Client: The target is a putative pterin-4-alpha-carbinolamine dehydratase from Candidatus Pacearchaeota: MLSLKEISDEMESLDNWSLESGTAISKVFEFSNFKEAIEFVNKVAEVAEAHSHHPDIVITFNRVRLALTTHDEHGLTKKDFEVAREIDRIK

The starting antibody Fv, numbered sequentially along each chain (H: for heavy, L: for light, no prefix for the target), is: VH: QVQLVQSGAEVKKPGASVKVSCKASGYTDTFNYYHWVRQAPGQGLEWMGRINLLLGEIKYAPRLQDRVTMTRDTSTSTVYMELSSLRSEDTAVYYCARNNGGSVMAYWGQGTTVTVSS VL: DVVMTQSPLSLPVTLGQPASISCKSSQSLLNKYGFQVLHWFQQRPGQSPRRLIYKADNRDSGVPDRFSGSGSGTDFTLKISRVEAEDVGVYYCMQSRELPLTFGQGTRLEIK

Structure prediction before any mutation:
């Protein structure tokens, strides 16, 4: 589990992610339509499977909210940020 | 979704100090860096420093570190920049800007005009 | 300090024509995570700066797709494929690789 300082440093590597209560990071992605949102979710799934680390995914029509935490640690680890960085690389 | 509202314009004499506020409203996360950036009339942008609202961690631009003080109030989601020993060349529009997580300067305030004249 | 050099400093463009702005840094902007931490801002007359592009080539939400960024290392470019009247303003690049954060001098885009 990362310290607040370590979390601050890791957050600087991400694009538009929010810190949730010091234990999770989340980001909302918005698309033109539902099909594009689903296409994005499928790409997120590929990243999650490759890292064996999976976000919570909530789809509301053309919006996708992703949240990452390490449940076993009850907080954030480097793996949460590794996955988030790969998600940010999806075009 | 995030709005940054800055305090109003200021007119100061040389040697005085000015304190500018920047309040975040809407959906906000306190674990973010706020930057202060100034722009003299007809000039470009100069970074003055940053403060993390939650942690209170501060970095100042070396050119200004002897005269600038940044503070915050987490209960009101407000950051402050105070510039002392004002000179005429400190006349500028002072902007606050907020990261979105690690995404630098994603949101900007409306700017605060500070005029230093005798 | 990392020096950011923009060219041209003044860019008169005919409506509907492309525009290209160069930004060069005095050192590489590649960070330890593999990102080019170079960002582009637009300042319309009388307005606050607005971020257009972050990390070299990522367009912000609500920014028209006629804006694109590219480049790596020390050489970066902002392109506008077809200039519109609303694009008038000053464009700044900024690096976030090293403190202090530094901006280019600005490129003033005008319609001729």
């Amino acid at each position: 589990m990362l310290s607040l300082k370590e979390i601050s440093d890791e957050m600087e590597s991400l694009d538009n992610w929010s810190l949730e209560s010091g234990t999770a990071i989340s980001k909302v992605f918005e698309f033109s339509n539902f099909k594009e949102a689903i296409e994005f979710v499928n790409k997120v799934a590929e990243v999650a499977e490759a890292h064996s680390h999976h976000p919570d995914i909530v789809i509301t029509f053309n919006r996708v909210r992703l949240a990452l935490t390490t449940h076993d640690e009850h907080g954030l680890t480097k793996k949460d940020f590794e996955v988030a960085r790969e998600i940010d690389r999806i075009k | 979704q995030v709005q940054l509202v800055q305090s109003g314009a200021e007119v100061k004499k040389p040697g005085a100090s000015v304190k500018v506020s920047c309040k975040a409203s809407g959906y906000t996360d306190t674990f973010n860096y706020y930057h202060w950036v100034r722009q003299a009339p007809g000039q470009g942008l100069e970074w003055m420093g940053r403060i993390n609202l939650l942690l209170g961690e501060i970095k100042y631009a070396p050119r200004l570190q002897d005269r600038v003080t940044m503070t915050r109030d987490t209960s009101t989601s407000t950051v402050y920049m105070e510039l002392s020993s004002l000179r005429s060349e400190d006349t500028a529009v002072y902007y606050c800007a907020r990261n979105n997580g690690g995404s630098v300067m994603a949101y900007w305030g409306q700017g605060t005009t500070v005029t230093v004249s005798s | 300090d990392v020096v950011m050099t923009q060219s041209p400093l003044s860019l008169p463009v005919t409506l509907g024509q492309p525009a290209s702005i160069s930004c060069k840094s005095s050192q590489s902007l590649l960070n330890k995570y593999g990102f080019q931490v170079l960002h582009w801002f637009q300042q319309r007359p009388g307005q606050s700066p607005r971020r257009l592009i972050y990390k070299a080539d990522n367009r912000d939400s609500g920014v028209p797709d006629r804006f694109s960024g590219s480049g790596s290392g020390t050489d970066f470019t902002l392109k506008i494929s077809r200039v519109e009247a609303e694009d008038v303003g000053v464009y700044y690049c900024m690096q976030s690789r090293e403190l202090p954060l530094t901006f280019g001098q600005g490129t003033r885009l005008e319609i001729k």

Consultant: Every structure here, and every verdict on binding, is computed rather than measured.

Client: Is the design with H:Y27F and L:G34L a poorer binder than the starting one?

Consultant: No, it is predicted to bind better, and it becomes the working design. Neither ring at H:27 makes steady contact with the target, and L:34 only grazes R89, as glycine or as leucine. H:D29 even loses its hydrogen bond to the backbone of target L19, so the contacts don't explain the gain.

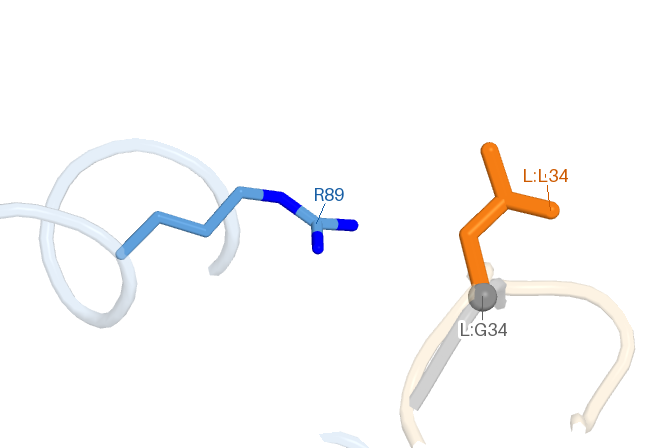
L:G34L beside target R89, with the old side chain gray, the new one orange and the target blue. Only one of the repeated predictions is pictured each time, with dashes for its possible hydrogen bonds; only those that persist from model to model count as bonds in the text.

Client: Is the effect of L:F35M with L:Y54F on affinity positive, negative or null?

Consultant: About null in the prediction, so the working design stays. L:F35 rests against R85 and R89, while methionine lies against S13 and R85. L:54 meets D15 with or without its hydroxyl, suggesting that the ring suffices. Elsewhere, the hydrogen bonds from H:S103 to L14 and from L:Y33 to R89 go, as does L:K55's packing against D15, at no apparent net cost.

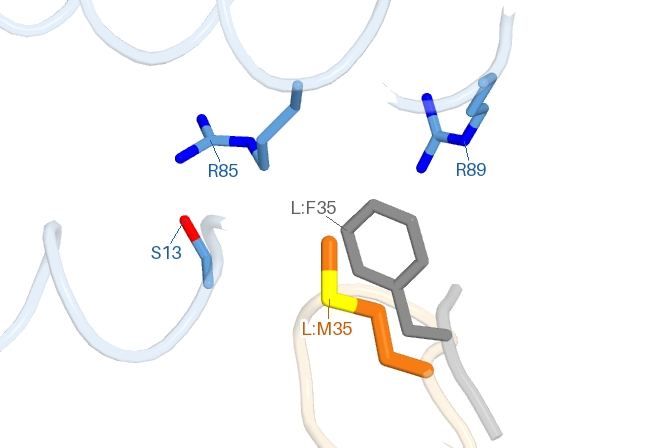
L:F35M with target S13, R85 and R89.

Client: Would H:D29N, H:F31Q and H:L55M hurt the binder's grip?

Consultant: Yes, predicted binding weakens sharply, and no reliable bound structure emerges. In the working design, H:F31 sits against I7, S8, M11 and L19, H:L55 covers L4, and H:D29 just brushes S18 and L19. Polar glutamine may suit the largely greasy patch under H:31 poorly, though any of the three swaps could contribute.

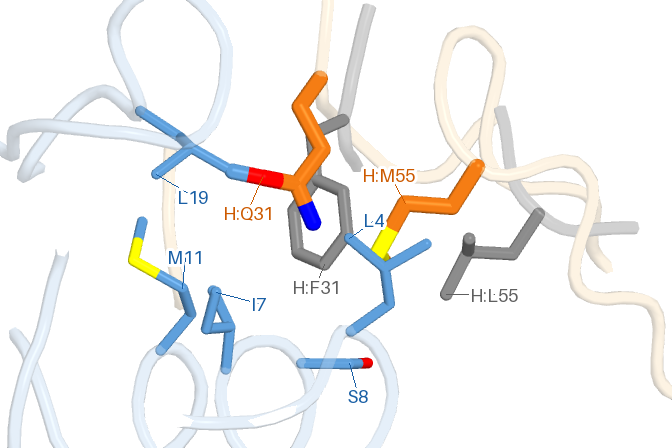
H:F31Q and H:L55M with target L4, I7, S8, M11 and L19.

Client: Would you keep or drop a design with H:D29N and L:Y33T?

Consultant: Drop it; binding is expected to suffer badly. L:Y33 lies against S13 and R85 and makes a backbone hydrogen bond with R89. The new contacts are uncertain, but threonine is probably too short to cover the same surface. H:D29N is common to this design and the previous one, so it can't be cleared either.

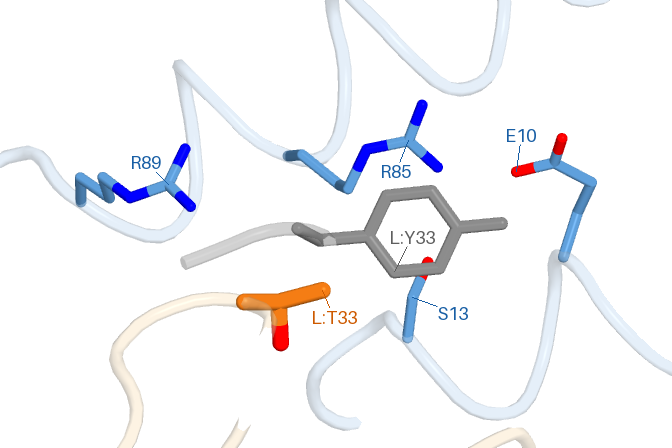
L:Y33T with target E10, S13, R85 and R89.

Client: Is the design with H:S103D and L:Y33W a poorer binder than the working design?

Consultant: Yes, far poorer by prediction, with no dependable placement on the target. H:S103 shares a backbone hydrogen bond with L14 and sits against D15, so aspartate would bring one negative charge close to another. Tryptophan may also be too bulky for the tyrosine's place by S13 and R85.

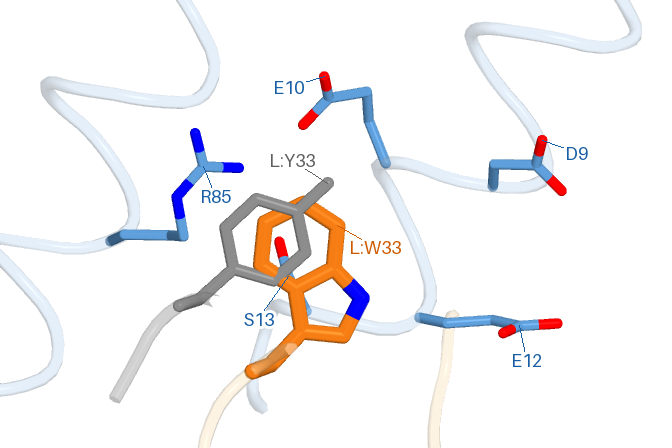
L:Y33W with target D9, E10, E12, S13 and R85.

Client: Do H:R50K and L:N58I have a positive, negative or null effect on affinity?

Consultant: The computed effect is strongly negative. H:R50 forms a salt bridge with E12, and L:N58 a hydrogen bond with K91. Where the replacements sit is unclear. Lysine keeps the charge but lacks arginine's reach and forked hydrogen-bonding tip, while isoleucine's side chain cannot hydrogen bond at all. Either could account for the loss.

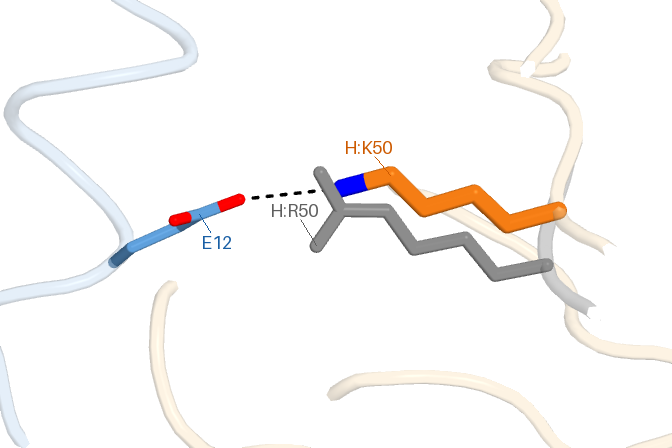
H:R50K with target E12.

Client: Would H:R50H, L:L34Y and L:K55F loosen the binder's hold?

Consultant: Yes, greatly, according to the prediction, which gives no trustworthy pose. L:K55 packs against D15, forms a salt bridge with it and hydrogen bonds to the S13 backbone. Phenylalanine can make neither polar link, and a short, mostly neutral histidine is unlikely to replace H:R50 at E12. I suspect those lost charges more than L:34, which only skims R89.

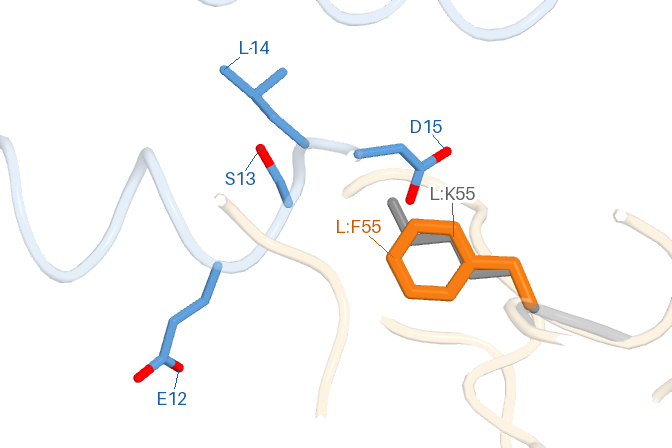
L:K55F, laid onto the working design's pose, with target E12, S13, L14 and D15.

Client: Keep or drop L:Y33R with L:K55H?

Consultant: Drop it; modelled binding falls steeply, and the new interface is unresolved. Arginine would put a positive charge where the tyrosine ring meets R85, which may repel it. Histidine at L:55 probably gives up the salt bridge to D15 as well.

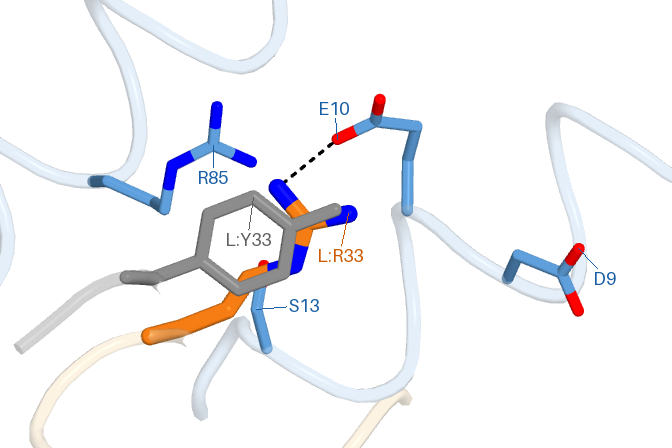
L:Y33R with target D9, E10, S13 and R85.

Client: Do H:L55V, H:N100Q and L:D57W make a poorer binder?

Consultant: Yes, a much poorer one is predicted, and only the old contacts offer a guide. H:N100 holds N16 through packing and hydrogen bonds, a fit that the longer glutamine could upset. Tryptophan cannot keep L:D57's salt bridge to K91, and valine has less reach toward L4 than H:L55. Their separate costs are unknown.

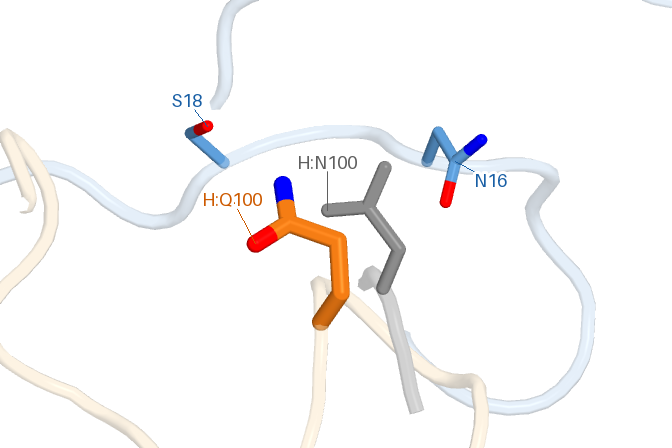
H:N100Q with target N16 and S18.

Client: Is the effect of H:R50I, H:L55G and H:S103L positive, negative or null?

Consultant: Negative, with a large predicted loss and no credible bound arrangement. Isoleucine removes the charge that pairs with E12, and glycine removes the side chain that covers L4. Leucine may also crowd the polar spot where H:S103 meets D15 and the L14 backbone.

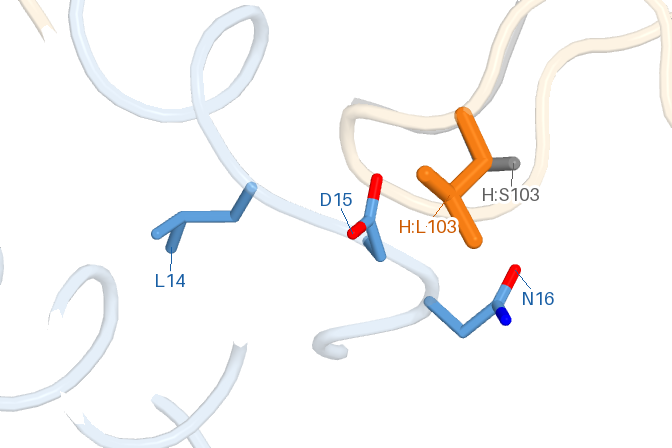
H:S103L, laid onto the working design's pose, with target L14, D15 and N16.

Client: Would H:G102R, H:S103Q and L:L34Y hurt the grip?

Consultant: Yes, it is expected to weaken severely. H:G102 and H:S103, in CDR-H3, bond backbone to backbone with M11 and L14 respectively, whereas L:L34 hardly reaches R89. Such a close approach plausibly leaves little room for arginine and glutamine, although the variant's structure is too uncertain to show a clash.

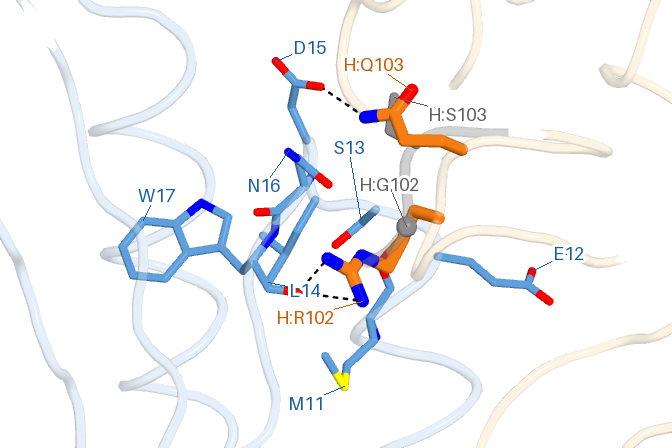
H:G102R and H:S103Q with the target stretch from M11 to W17.

Client: Would you keep or drop H:S103F with L:Y33W?

Consultant: Drop it; predicted binding suffers, and the pose is in doubt. Both swaps add bulk, one beside L14 and D15 and the other beside S13 and R85. The loss is milder than when H:S103D accompanies the same tryptophan, which fits the idea that a negative charge near D15 is especially unwelcome.

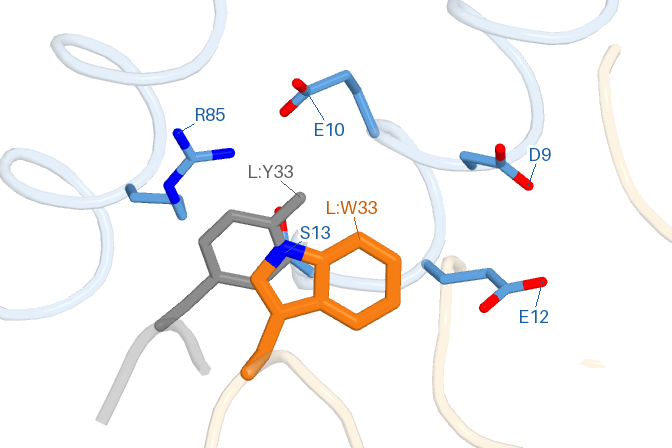
L:Y33W among target D9, E10, E12, S13 and R85.

Client: Is the design with H:R50K and L:K55S a poorer binder than the working design?

Consultant: Yes, it is computed to be poorer, with no firm picture of its contacts. Serine lacks the charge and length that L:K55 brings to D15 and S13, and lysine may pair with E12 less well than arginine does. With both salt bridges altered, I can't divide the blame.

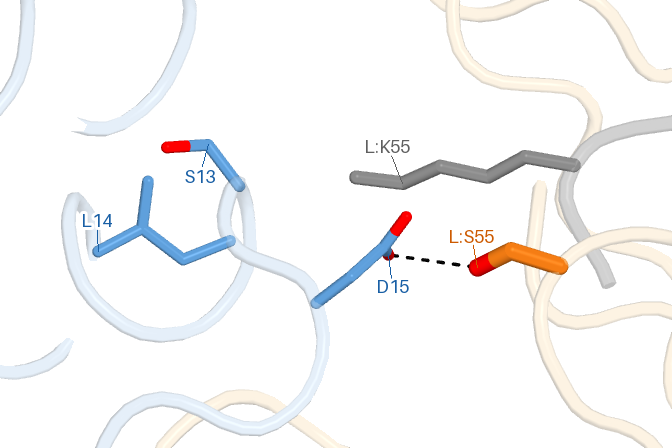
L:K55S with target S13, L14 and D15.

Client: What about H:F31I with L:F35H: positive, negative or null for affinity?

Consultant: Positive in the prediction, so both swaps join the working design. Isoleucine keeps the contacts with I7, S8 and L19, though not M11, suggesting that this patch doesn't need an aromatic ring. Histidine at L:35 leaves R85 and R89 and merely brushes S13.

Elsewhere, H:D29 now packs against L19 and regains its hydrogen bond to that backbone, and H:N52 replaces H:Y33 in bonding to S8. The hydrogen bonds from H:S103 to L14 and from L:Y33 to R89 are lost. The gains cluster around the patch under H:31, but neither swap is tested alone.

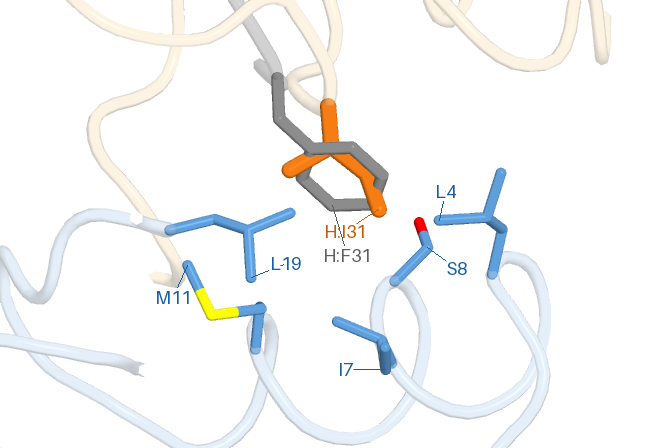
H:F31I with target L4, I7, S8, M11 and L19.

Client: Would H:L55I, H:G102R and H:S103G weaken the binder's hold?

Consultant: Yes, the predicted hold is far weaker, with no convincing pose. In the working design, H:L55 lies against L4 and K5, H:G102 bonds to the backbones of M11 and L14, and H:S103 now hydrogen bonds to N16. Arginine at H:102 again accompanies a large loss, perhaps by pushing the loop away. Glycine at H:103 may also slacken the loop, and isoleucine changes the shape offered to L4.

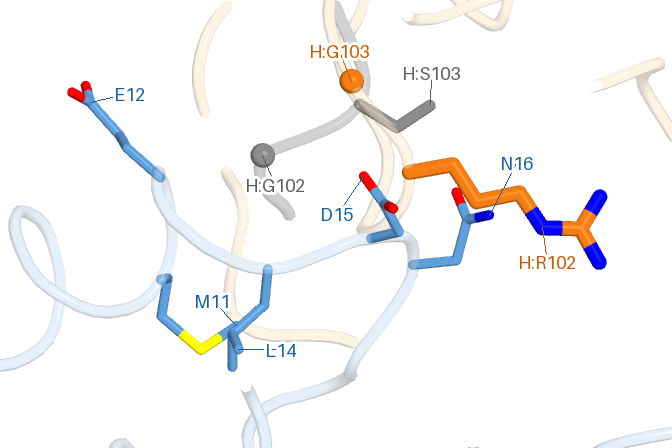
H:G102R and H:S103G, laid onto the working design's pose, with target M11, E12, L14, D15 and N16.

Client: Would you keep or drop H:F27Y, L:N31D and L:H35F?

Consultant: Keep them; predicted binding improves greatly. Two swaps restore starting residues, and L:F35 again packs against R85 and R89, where histidine only grazes S13. Neither H:27 nor L:31 has a steady target contact before or after, though aspartate might complement the target's arginines from a distance.

CDR-H3 gains backbone bonds from H:G101 to N16 and from H:S103 to L14, while losing that from H:G102 to M11. H:D29 stops packing against L19, as does H:N100 against N16, and H:E57 comes near the like-charged D9. The restored ring is a plausible contributor, but no swap is isolated.

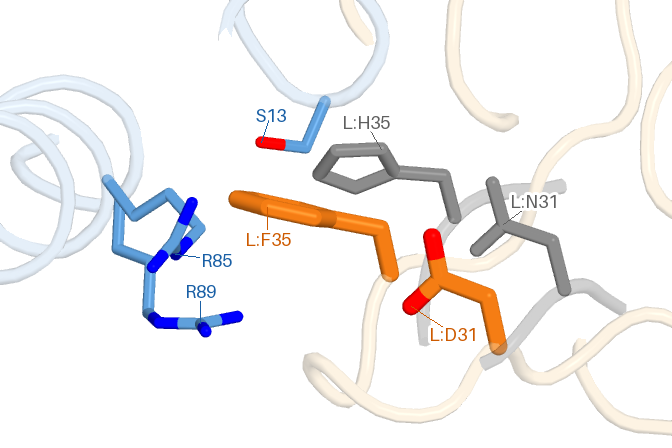
L:H35F and L:N31D with target S13, R85 and R89.

Client: Which design comes out best overall?

Consultant: That last one, which is predicted to bind far better than the start and has a confidently modelled interface. Its net swaps are H:F31I, L:N31D and L:G34L: VH: QVQLVQSGAEVKKPGASVKVSCKASGYTDTINYYHWVRQAPGQGLEWMGRINLLLGEIKYAPRLQDRVTMTRDTSTSTVYMELSSLRSEDTAVYYCARNNGGSVMAYWGQGTTVTVSS VL: DVVMTQSPLSLPVTLGQPASISCKSSQSLLDKYLFQVLHWFQQRPGQSPRRLIYKADNRDSGVPDRFSGSGSGTDFTLKISRVEAEDVGVYYCMQSRELPLTFGQGTRLEIK

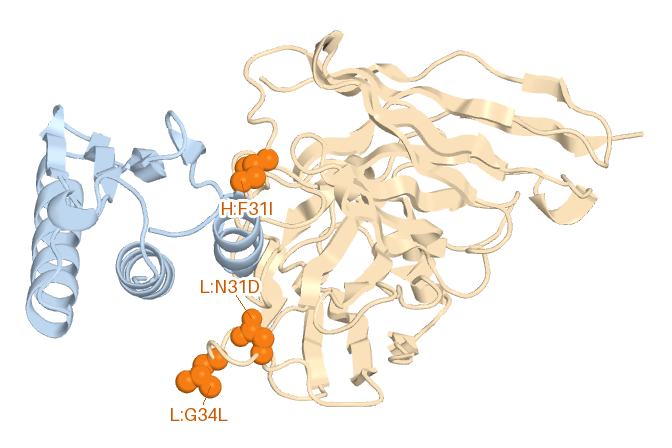
The final complex, with the target pale blue, the binder pale orange and the side chains that differ from the start as orange spheres.

Client: So what does this target want from a binder?

Consultant: The predictions favor hydrophobic side chains against the target's first helix, with H:I31 on I7, S8, M11 and nearby L19, and H:L55 on L4 and K5. Hydrogen bonds from H:N52 to S8 and from H:D29 to L19 border that patch. They also favor matched charges: arginine at H:50 for E12, lysine at L:55 for D15 and aspartate at L:57 for K91. In the final model, H:E57 pairs with K5 too.

In CDR-H3 they favor asparagine at H:100, glycines at H:101 and H:102, and serine at H:103, compact residues that appear to let the backbone bond to L14 and N16. Rings complete the surface: H:Y33 on E12, L:Y33 on S13 and R85, L:F35 on R85 and R89, and L:Y54 on D15. The last two positions look comparatively tolerant.

Designs fare worse in the predictions when they replace H:R50, L:K55, L:Y33 or H:L55, put glutamine at H:31, or add bulk or charge to CDR-H3. Every design changes several residues at once, so each of those single-position lessons is an inference.